# Refining a nanobody against a bacterial NTF2 family protein

The target is a bacterial protein of the nuclear transport factor 2 (NTF2) family. Its binding site is made of helices and neighboring loops, with charged side chains set among nonpolar patches. Every structure and binding outcome described here is a prediction, with no measured affinity behind it.

Target sequence: MASAVDLWHQCVENASLNPEMMTEDVVFHSPYVYTPIKGKINVSRYLEAAGMVFLNSNFRYIEEIIGDKQACLVFEVTINDLYVNGVDYLIWNDQQKLTEIRVFIRPFEALNEIKKFMVKYL

Starting nanobody: AVQLQASGGGFVQPGGSLRLSCAASGFTFSTYGMGWFRQAPGKEREFVSYILPGFGWTYYEDSVKGRFTISRDNSKNTVYLQMNSLRAEDTATYYCAAERYTLDMSTKEEYWGQGTQVTVSS

Backbone model:
């Protein structure tokens, strides 16, 4: 059984999500809005939009802290000359399916601008 | 004005194949998710398949998995549904729809086509 972190890295590398890597009731906490995004289909849509914005030739994970059922994956990317530094916080169950995803982003200037790109793909 | 023109329906024997097309105009096709829904007489409209606007991640209702394939061609503003191994229970009017959500996914823009009839009978 592939680990949730391995499947996540495959998704990022290939820009391709297998929806079965998430539970039906998965929750995503966006860095842009207060209200959590709920459900496999809605979260998948949000993740595709994020991929369109973030996944380019200079996206990289620079540090990873992996626990038993959670991980923090620290990333950097430059988007339209804006430096972005963030954390993908992943939580999974005993079947290695993601149950919760939370994203944190700095600095504020980058966060404020890149949210405008997100709506293009939602 | 927004238009979604579904075509390709018809009469087919069980086990046969059909390919539906939905040509779109009046909006920026590449930023909308596209889906197929169906409604048999006396039944509620039900989800069939969906394809996202970015990388084109796809979703299928369980009863059509492995038999139906959704695809899109952004250069032609067209979404397709390839339907193989058709069954009598697939008989319905098939509708295409376009959807785009707000950043918090609380509301969406949606447009519907008038549909195309698929009849599977021996």
């Amino acid at each position: 059984m592939a680990s949730a972190v391995d499947l996540w890295h495959q998704c990022v590398e290939n820009a391709s999500l297998n929806p079965e890597m998430m539970t039906e009731d998965v929750v995503f906490h966006s860095p842009y809005v207060y209200t959590p995004i709920k459900g496999k289909i809605n979260v998948s849509r949000y993740l595709e939009a994020a991929g369109m914005v973030f996944l380019n030739s200079n996206f990289r994970y620079i540090e990873e802290i992996i626990g038993d059922k959670q991980a923090c994956l620290v990333f950097e990317v430059t988007i339209n000359d804006l430096y972005v530094n963030g954390v993908d916080y992943l939580i999974w169950n005993d079947q290695q399916k993601l149950t919760e995803i939370r994203v944190f982003i700095r600095p504020f200037e980058a966060l404020n601008e890149i949210k405008k790109f997100m709506v293009k793909y939602l | 004005a927004v238009q979604l023109q579904a075509s390709g329906g018809g009469f087919v024997q069980p086990g046969g194949s059909l390919r539906l097309s939905c040509a779109a105009s009046g909006f920026t096709f590449s930023t909308y998710g596209m889906g197929w829904f169906r409604q048999a007489p006396g039944k509620e409209r039900e989800f069939v398949s969906y394809i996202l606007p970015g990388f084109g991640w796809t979703y299928y209702e369980d009863s059509v998995k492995g038999r139906f394939t959704i695809s899109r061609d952004n250069s032609k503003n067209t979404v397709y549904l390839q339907m193989n191994s058709l069954r009598a229970e697939d008989t319905a009017t098939y509708y295409c729809a376009a959807e785009r959500y707000t950043l918090d996914m609380s509301t969406k823009e949606e447009y519907w086509g008038q549909g195309t009839q698929v009849t599977v009978s021996s």

Residues are numbered sequentially along each chain, not by an antibody scheme. The starting nanobody engages the site through two of its complementarity-determining regions (CDRs). CDR2 surrounds target Glu48 with backbone hydrogen bonds and aromatic rings, while CDR3 reaches target Tyr46, Val119 and Leu122. Both loops contact target Arg45.

Each round edits the reference, meaning the best nanobody so far, and is compared with it.

## Round 1: Tyr32Asp

Tyr32Asp, in the binder's CDR1, is computed to be unfavorable. Neither side chain has a steady target contact, yet binder Gly54 loses its hydrogen bond to target Glu48, and binder Trp57 loses contact with target Ala15. The effect is probably indirect, perhaps through the support CDR1 gives CDR2.

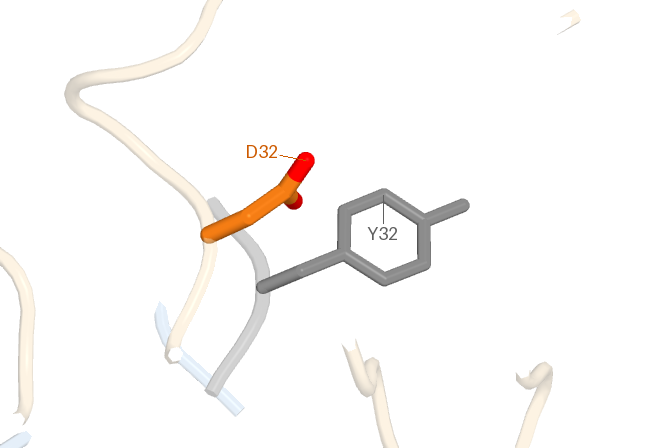
Binder Tyr32Asp, with no target residue near enough to draw; close-ups show the old side chain in gray, the new one in orange and target residues in blue. Only one of the repeated predictions is pictured each time, with dashes for its possible hydrogen bonds; only those that persist from model to model count as bonds in the text.

## Round 2: Glu99Met

With Glu99Met in CDR3, predicted binding is reduced. Glu99 hydrogen-bonds through its backbone to target Arg45, and the variant cannot be placed reliably. Since methionine has the same backbone, the acidic side chain may help shape the loop or complement the arginine's charge.

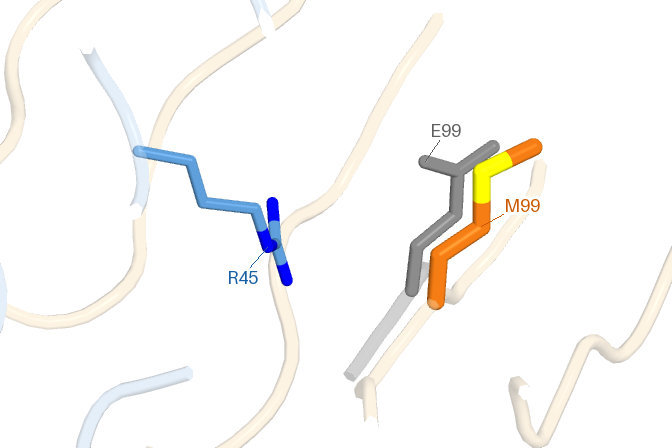
Binder Glu99Met beside target Arg45.

## Round 3: Glu99Leu

Glu99Leu is predicted to be very harmful. Again no dependable model of the complex emerges. Both nonpolar replacements remove a negative charge near target Arg45, and branched leucine may also fit the loop less easily than flexible methionine.

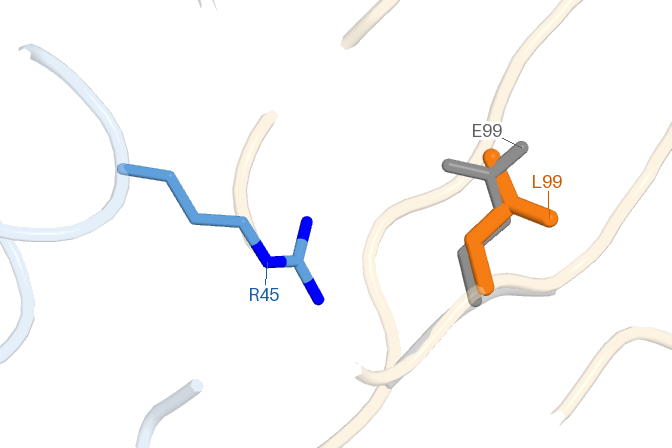
Binder Glu99Leu beside target Arg45.

## Round 4: Gly33Ala

Gly33Ala in CDR1 leaves predicted binding essentially unchanged, and the edit is not kept. Alanine, like glycine, only grazes target Arg45, and its methyl group offers nothing to that charge. Binder Tyr50 loses its hydrogen bond and packing with the arginine at no evident cost.

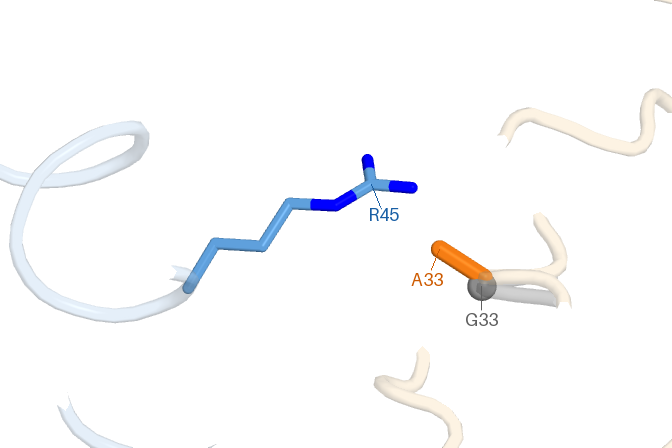
Binder Gly33Ala near target Arg45.

## Round 5: Tyr101Gln

The CDR3 edit Tyr101Gln is computed to be strongly unfavorable. Tyr101 lies against target Arg45 and Leu122 and shares a main-chain hydrogen bond with the latter. The variant's placement is uncertain, which suggests that flexible glutamine cannot replace the ring's broad, flat surface.

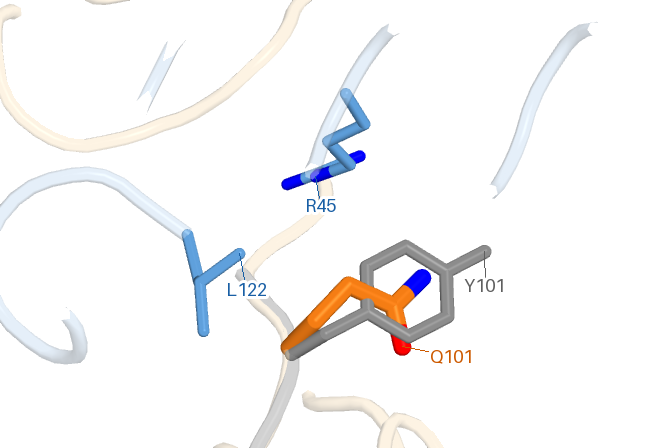
Binder Tyr101Gln with target Arg45 and Leu122.

## Round 6: Trp57Phe

Trp57Phe in CDR2 is predicted to be harmful. Tryptophan spans target Ala15, Ser16, Leu17, Leu47 and Glu48 and hydrogen-bonds to the Ala15 backbone. Phenylalanine is smaller and lacks the indole NH, which may explain why no reliable binding mode is found.

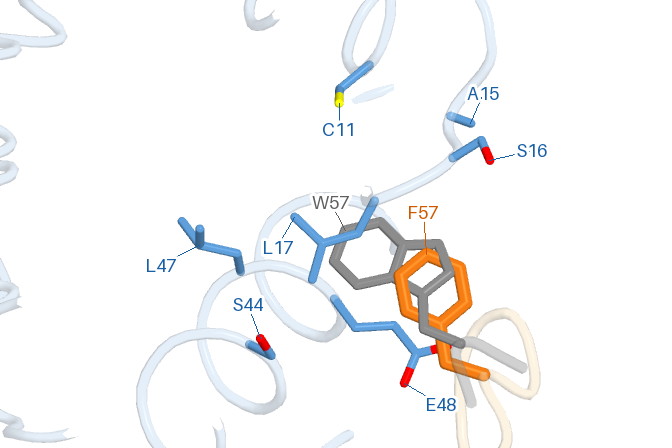
Binder Trp57Phe among target residues including Ala15, Leu17, Leu47 and Glu48.

## Round 7: Tyr50Arg

Tyr50Arg in CDR2 sharply reduces predicted binding. The tyrosine rests against target Arg45 and hydrogen-bonds to it, whereas the variant has no well-defined position. Repulsion between two arginines is a plausible cause.

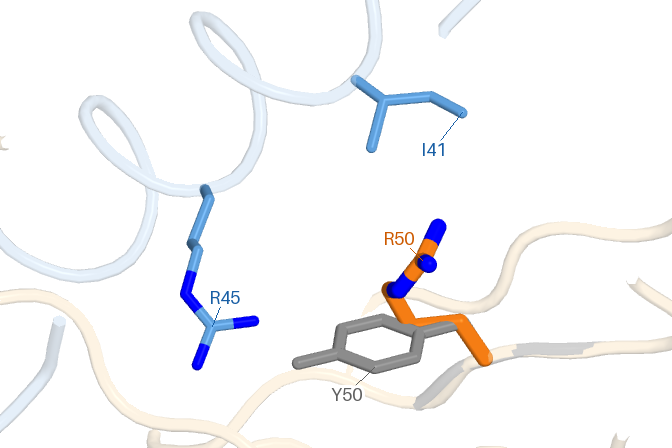
Binder Tyr50Arg, overlaid on the reference pose, with target Ile41 and Arg45.

## Round 8: Trp57Met/Thr102Gln

The pair Trp57Met/Thr102Gln is computed to be unfavorable, so the starting nanobody remains the reference. Methionine removes the indole that reaches target Ala15, while Thr102 in CDR3 only brushes target Leu122. Losing tryptophan is the likelier cause, but the modelled complex is uncertain and the two effects cannot be separated.

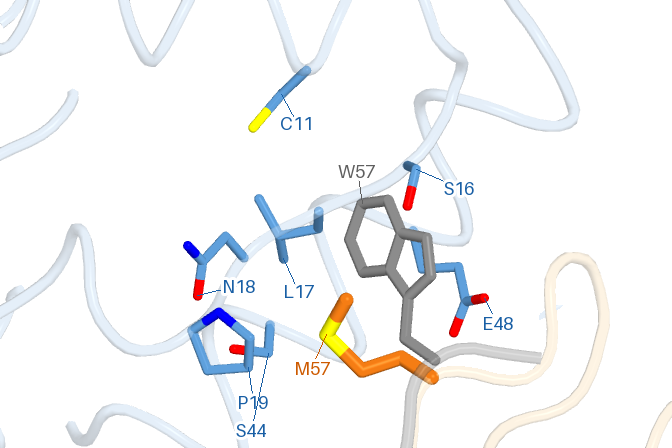
Binder Trp57Met among target residues including Ser16, Leu17, Ser44 and Glu48.

## Round 9: Gly33Asp/Gly54Tyr

With Gly33Asp/Gly54Tyr, predicted binding is improved, and both edits enter the reference. In CDR1, Asp33 turns a glancing contact with target Arg45 into a salt bridge, while binder Tyr50 lets go of that arginine.

In CDR2, Tyr54 keeps glycine's backbone hydrogen bond to target Glu48. It adds packing against target Glu48, Met52 and Tyr121, plus a hydrogen bond to the Tyr121 backbone. Binder Pro53 trades contact with target Tyr121 for Arg45. Charge pairing and added surface may both help, but this round cannot apportion the gain.

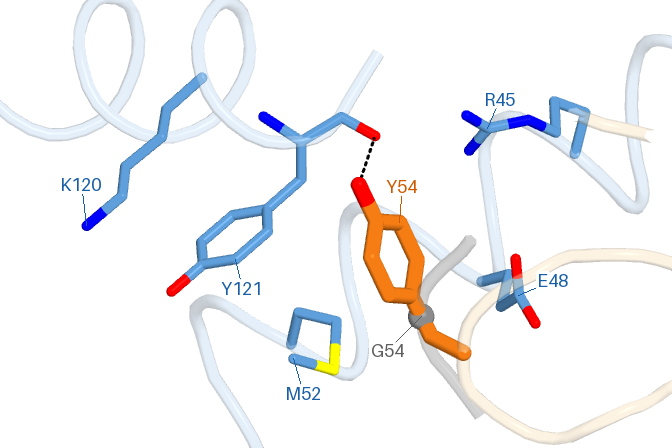
Binder Gly54Tyr with target Arg45, Glu48, Met52, Lys120 and Tyr121.

## Round 10: Met105Gly

Met105Gly in CDR3 is predicted to be helpful and is carried forward. Methionine contacts target Ile37, Asn42, Arg45 and Tyr46, whereas glycine merely skims Ile37 and Tyr46. Some CDR2 packing also disappears, so the contacts do not explain the gain. Glycine may relieve crowding or loop strain.

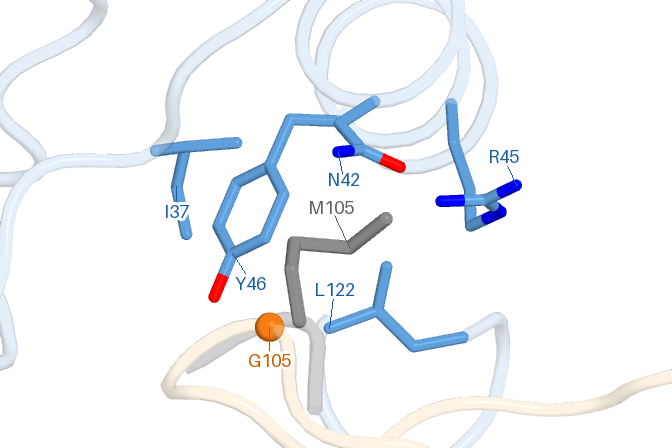
Binder Met105Gly with target Ile37, Asn42, Arg45, Tyr46 and Leu122.

## Round 11: Leu103Ala

Leu103Ala in CDR3 is computed to be highly unfavorable. Leucine nestles among target Tyr32, Val33, Lys115, Val119 and Leu122, with a backbone hydrogen bond to target Tyr46. Alanine retains only the Val119 and Leu122 contacts, and binder Arg100 and Tyr101 lose hydrogen bonds to the target backbone. Filling this largely nonpolar pocket appears to anchor the loop.

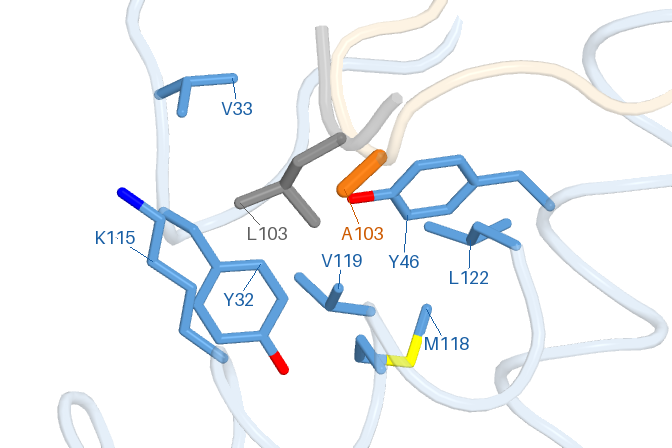
Binder Leu103Ala among target residues including Tyr32, Val33, Tyr46 and Val119.

## Round 12: Tyr54Arg/Asp104Leu

Predicted binding is greatly reduced by Tyr54Arg/Asp104Leu. In the reference, Tyr54 lies against target Glu48, Met52 and Tyr121, and Asp104 in CDR3 touches target Thr35. The variant yields no trustworthy complex. Either the lost ring or the lost acid could be responsible, as could the added positive charge.

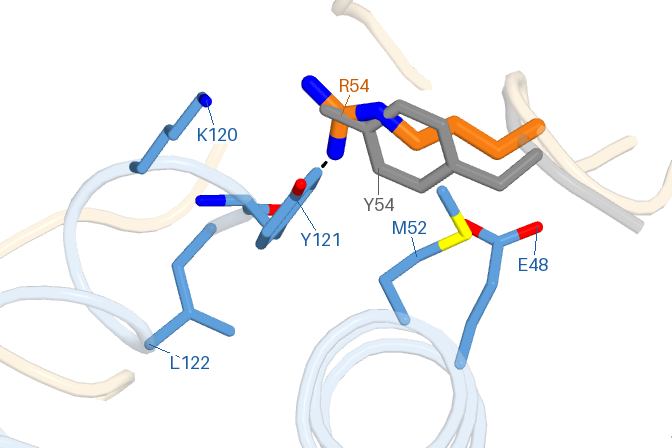
Binder Tyr54Arg with target Glu48, Met52, Lys120, Tyr121 and Leu122.

## Round 13: Tyr54Asn

Tyr54Asn is predicted to be harmful. Asparagine keeps the hydrogen bonds and packing partners of tyrosine, though it probably covers less surface. Elsewhere, CDR2 gains some contacts but loses others, including those of binder Trp57 with target Ala15. Having the same partners at one position need not make two interfaces equivalent.

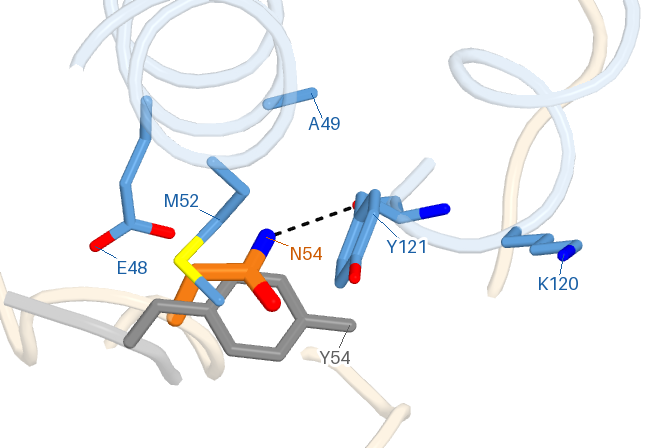
Binder Tyr54Asn with target Glu48, Ala49, Met52, Lys120 and Tyr121.

## Round 14: Thr102Met

Thr102Met in CDR3 is predicted to be harmless, but brings no clear gain and is not kept. Threonine lightly touches target Tyr46 and Leu122, and methionine only the latter. At this edge of the interface, a longer nonpolar chain apparently finds little to bury.

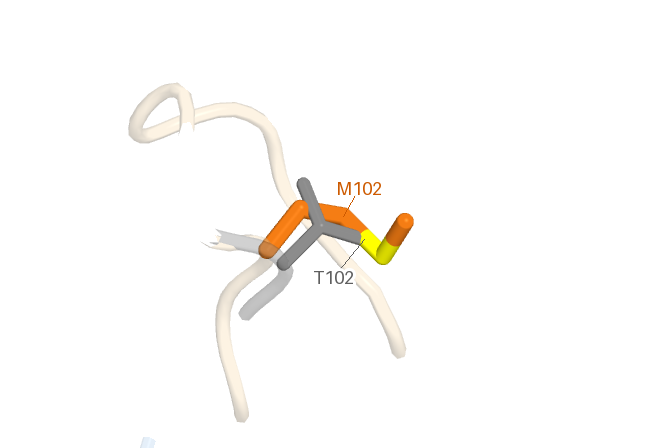
Binder Thr102Met, with no target residue near enough to draw.

## Round 15: Tyr54Gly

The reversion Tyr54Gly is computed to be strongly unfavorable. The backbone hydrogen bond to target Glu48 survives, but the ring's packing and the bond to target Tyr121 vanish. Because binder Asp33 stays in place, this comparison shows that Tyr54 contributes in its own right.

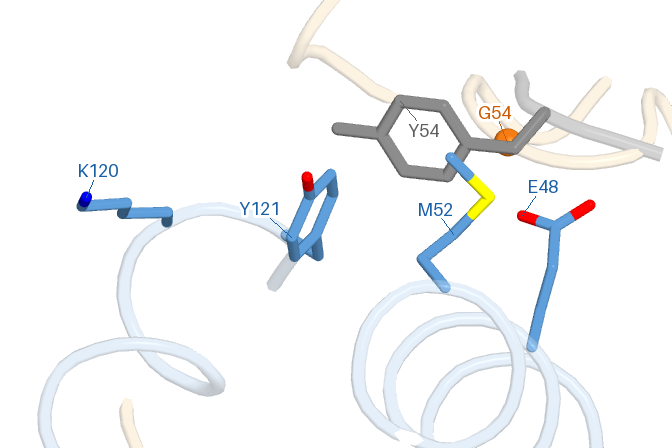
Binder Tyr54Gly with target Glu48, Met52, Lys120 and Tyr121.

## Round 16: Tyr54Val

With Tyr54Val, predicted binding is greatly reduced. The variant cannot be positioned with confidence. Valine is probably too short to cover target Met52 and Tyr121, and its side chain cannot hydrogen-bond. Branching next to the backbone may also strain the CDR2 turn.

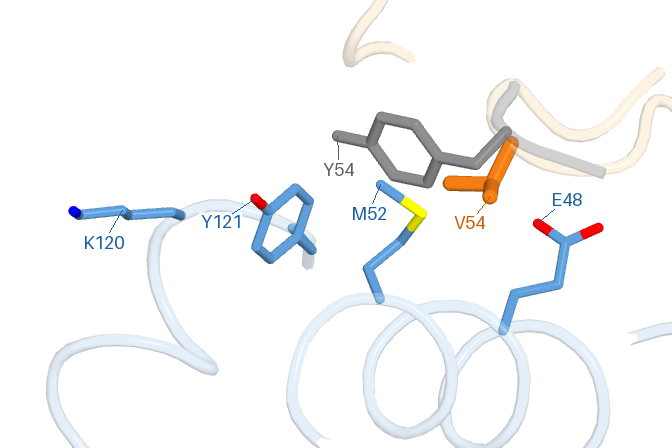
Binder Tyr54Val with target Glu48, Met52, Lys120 and Tyr121.

## Round 17: Pro53Asn/Tyr54Ile

Pro53Asn/Tyr54Ile in CDR2 is predicted to be very harmful. Both reference residues touch target Glu48, and the variant has no reliable binding mode. Isoleucine may share valine's drawbacks, and removing proline may loosen the loop, but neither edit is tested alone.

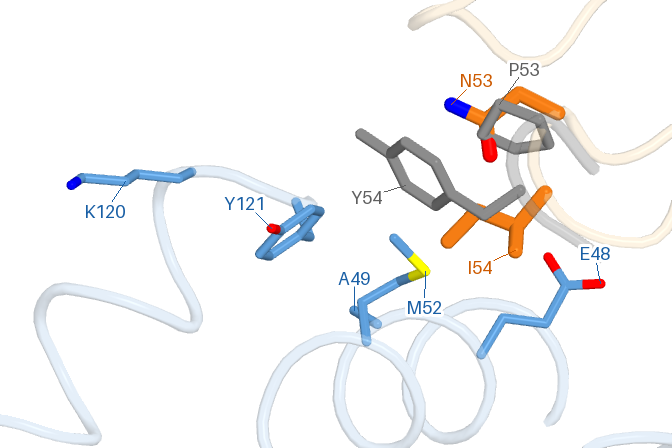
Binder Pro53Asn/Tyr54Ile with target Glu48, Ala49, Met52, Lys120 and Tyr121.

## Round 18: Tyr101Phe

Tyr101Phe in CDR3 is computed to be favorable and joins the reference. Phenylalanine preserves the packing against target Arg45 and the main-chain bond with target Leu122, so the contacts leave the gain unexplained. Together with Tyr101Gln, the result suggests that the ring matters and the hydroxyl is dispensable.

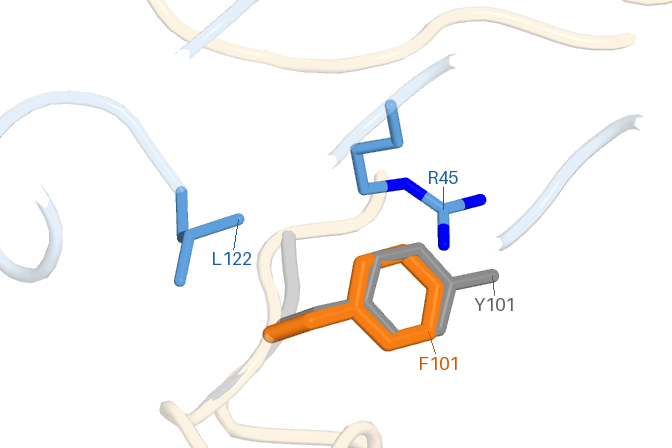
Binder Tyr101Phe with target Arg45 and Leu122.

## The final design

The best design carries Gly33Asp/Gly54Tyr/Tyr101Phe/Met105Gly. Its predicted binding is greatly improved over the start, and its interface is modelled with confidence.

Final nanobody: AVQLQASGGGFVQPGGSLRLSCAASGFTFSTYDMGWFRQAPGKEREFVSYILPYFGWTYYEDSVKGRFTISRDNSKNTVYLQMNSLRAEDTATYYCAAERFTLDGSTKEEYWGQGTQVTVSS

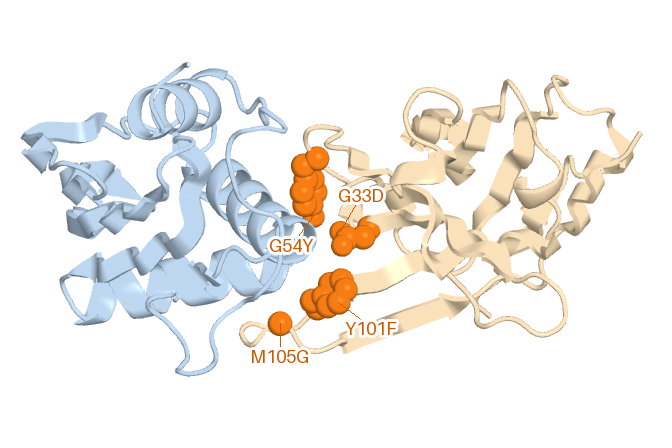
The final complex, with the target in pale blue, the binder in pale orange and side chains that differ from the start as orange spheres.

## What this target wants from a binder

In CDR2, the predictions favor large aromatic side chains that can also hydrogen-bond. Binder Tyr54 covers target Met52 and Tyr121, binder Trp57 reaches the target loop at Ala15, and the binder backbone engages target Glu48. In CDR3, they favor leucine at 103 to fill the pocket by target Val33 and Val119, phenylalanine at 101 against target Arg45, and glycine over methionine at 105.

Near target Arg45, the favored design is acidic. It retains binder Glu99 and adds a salt bridge from Asp33, although the separate value of that bridge is untested. The predictions argue against arginine at binder position 50, nonpolar replacements at 99, small or aliphatic residues at 54, and giving up the indole at 57, the ring at 101 or the bulk at 103.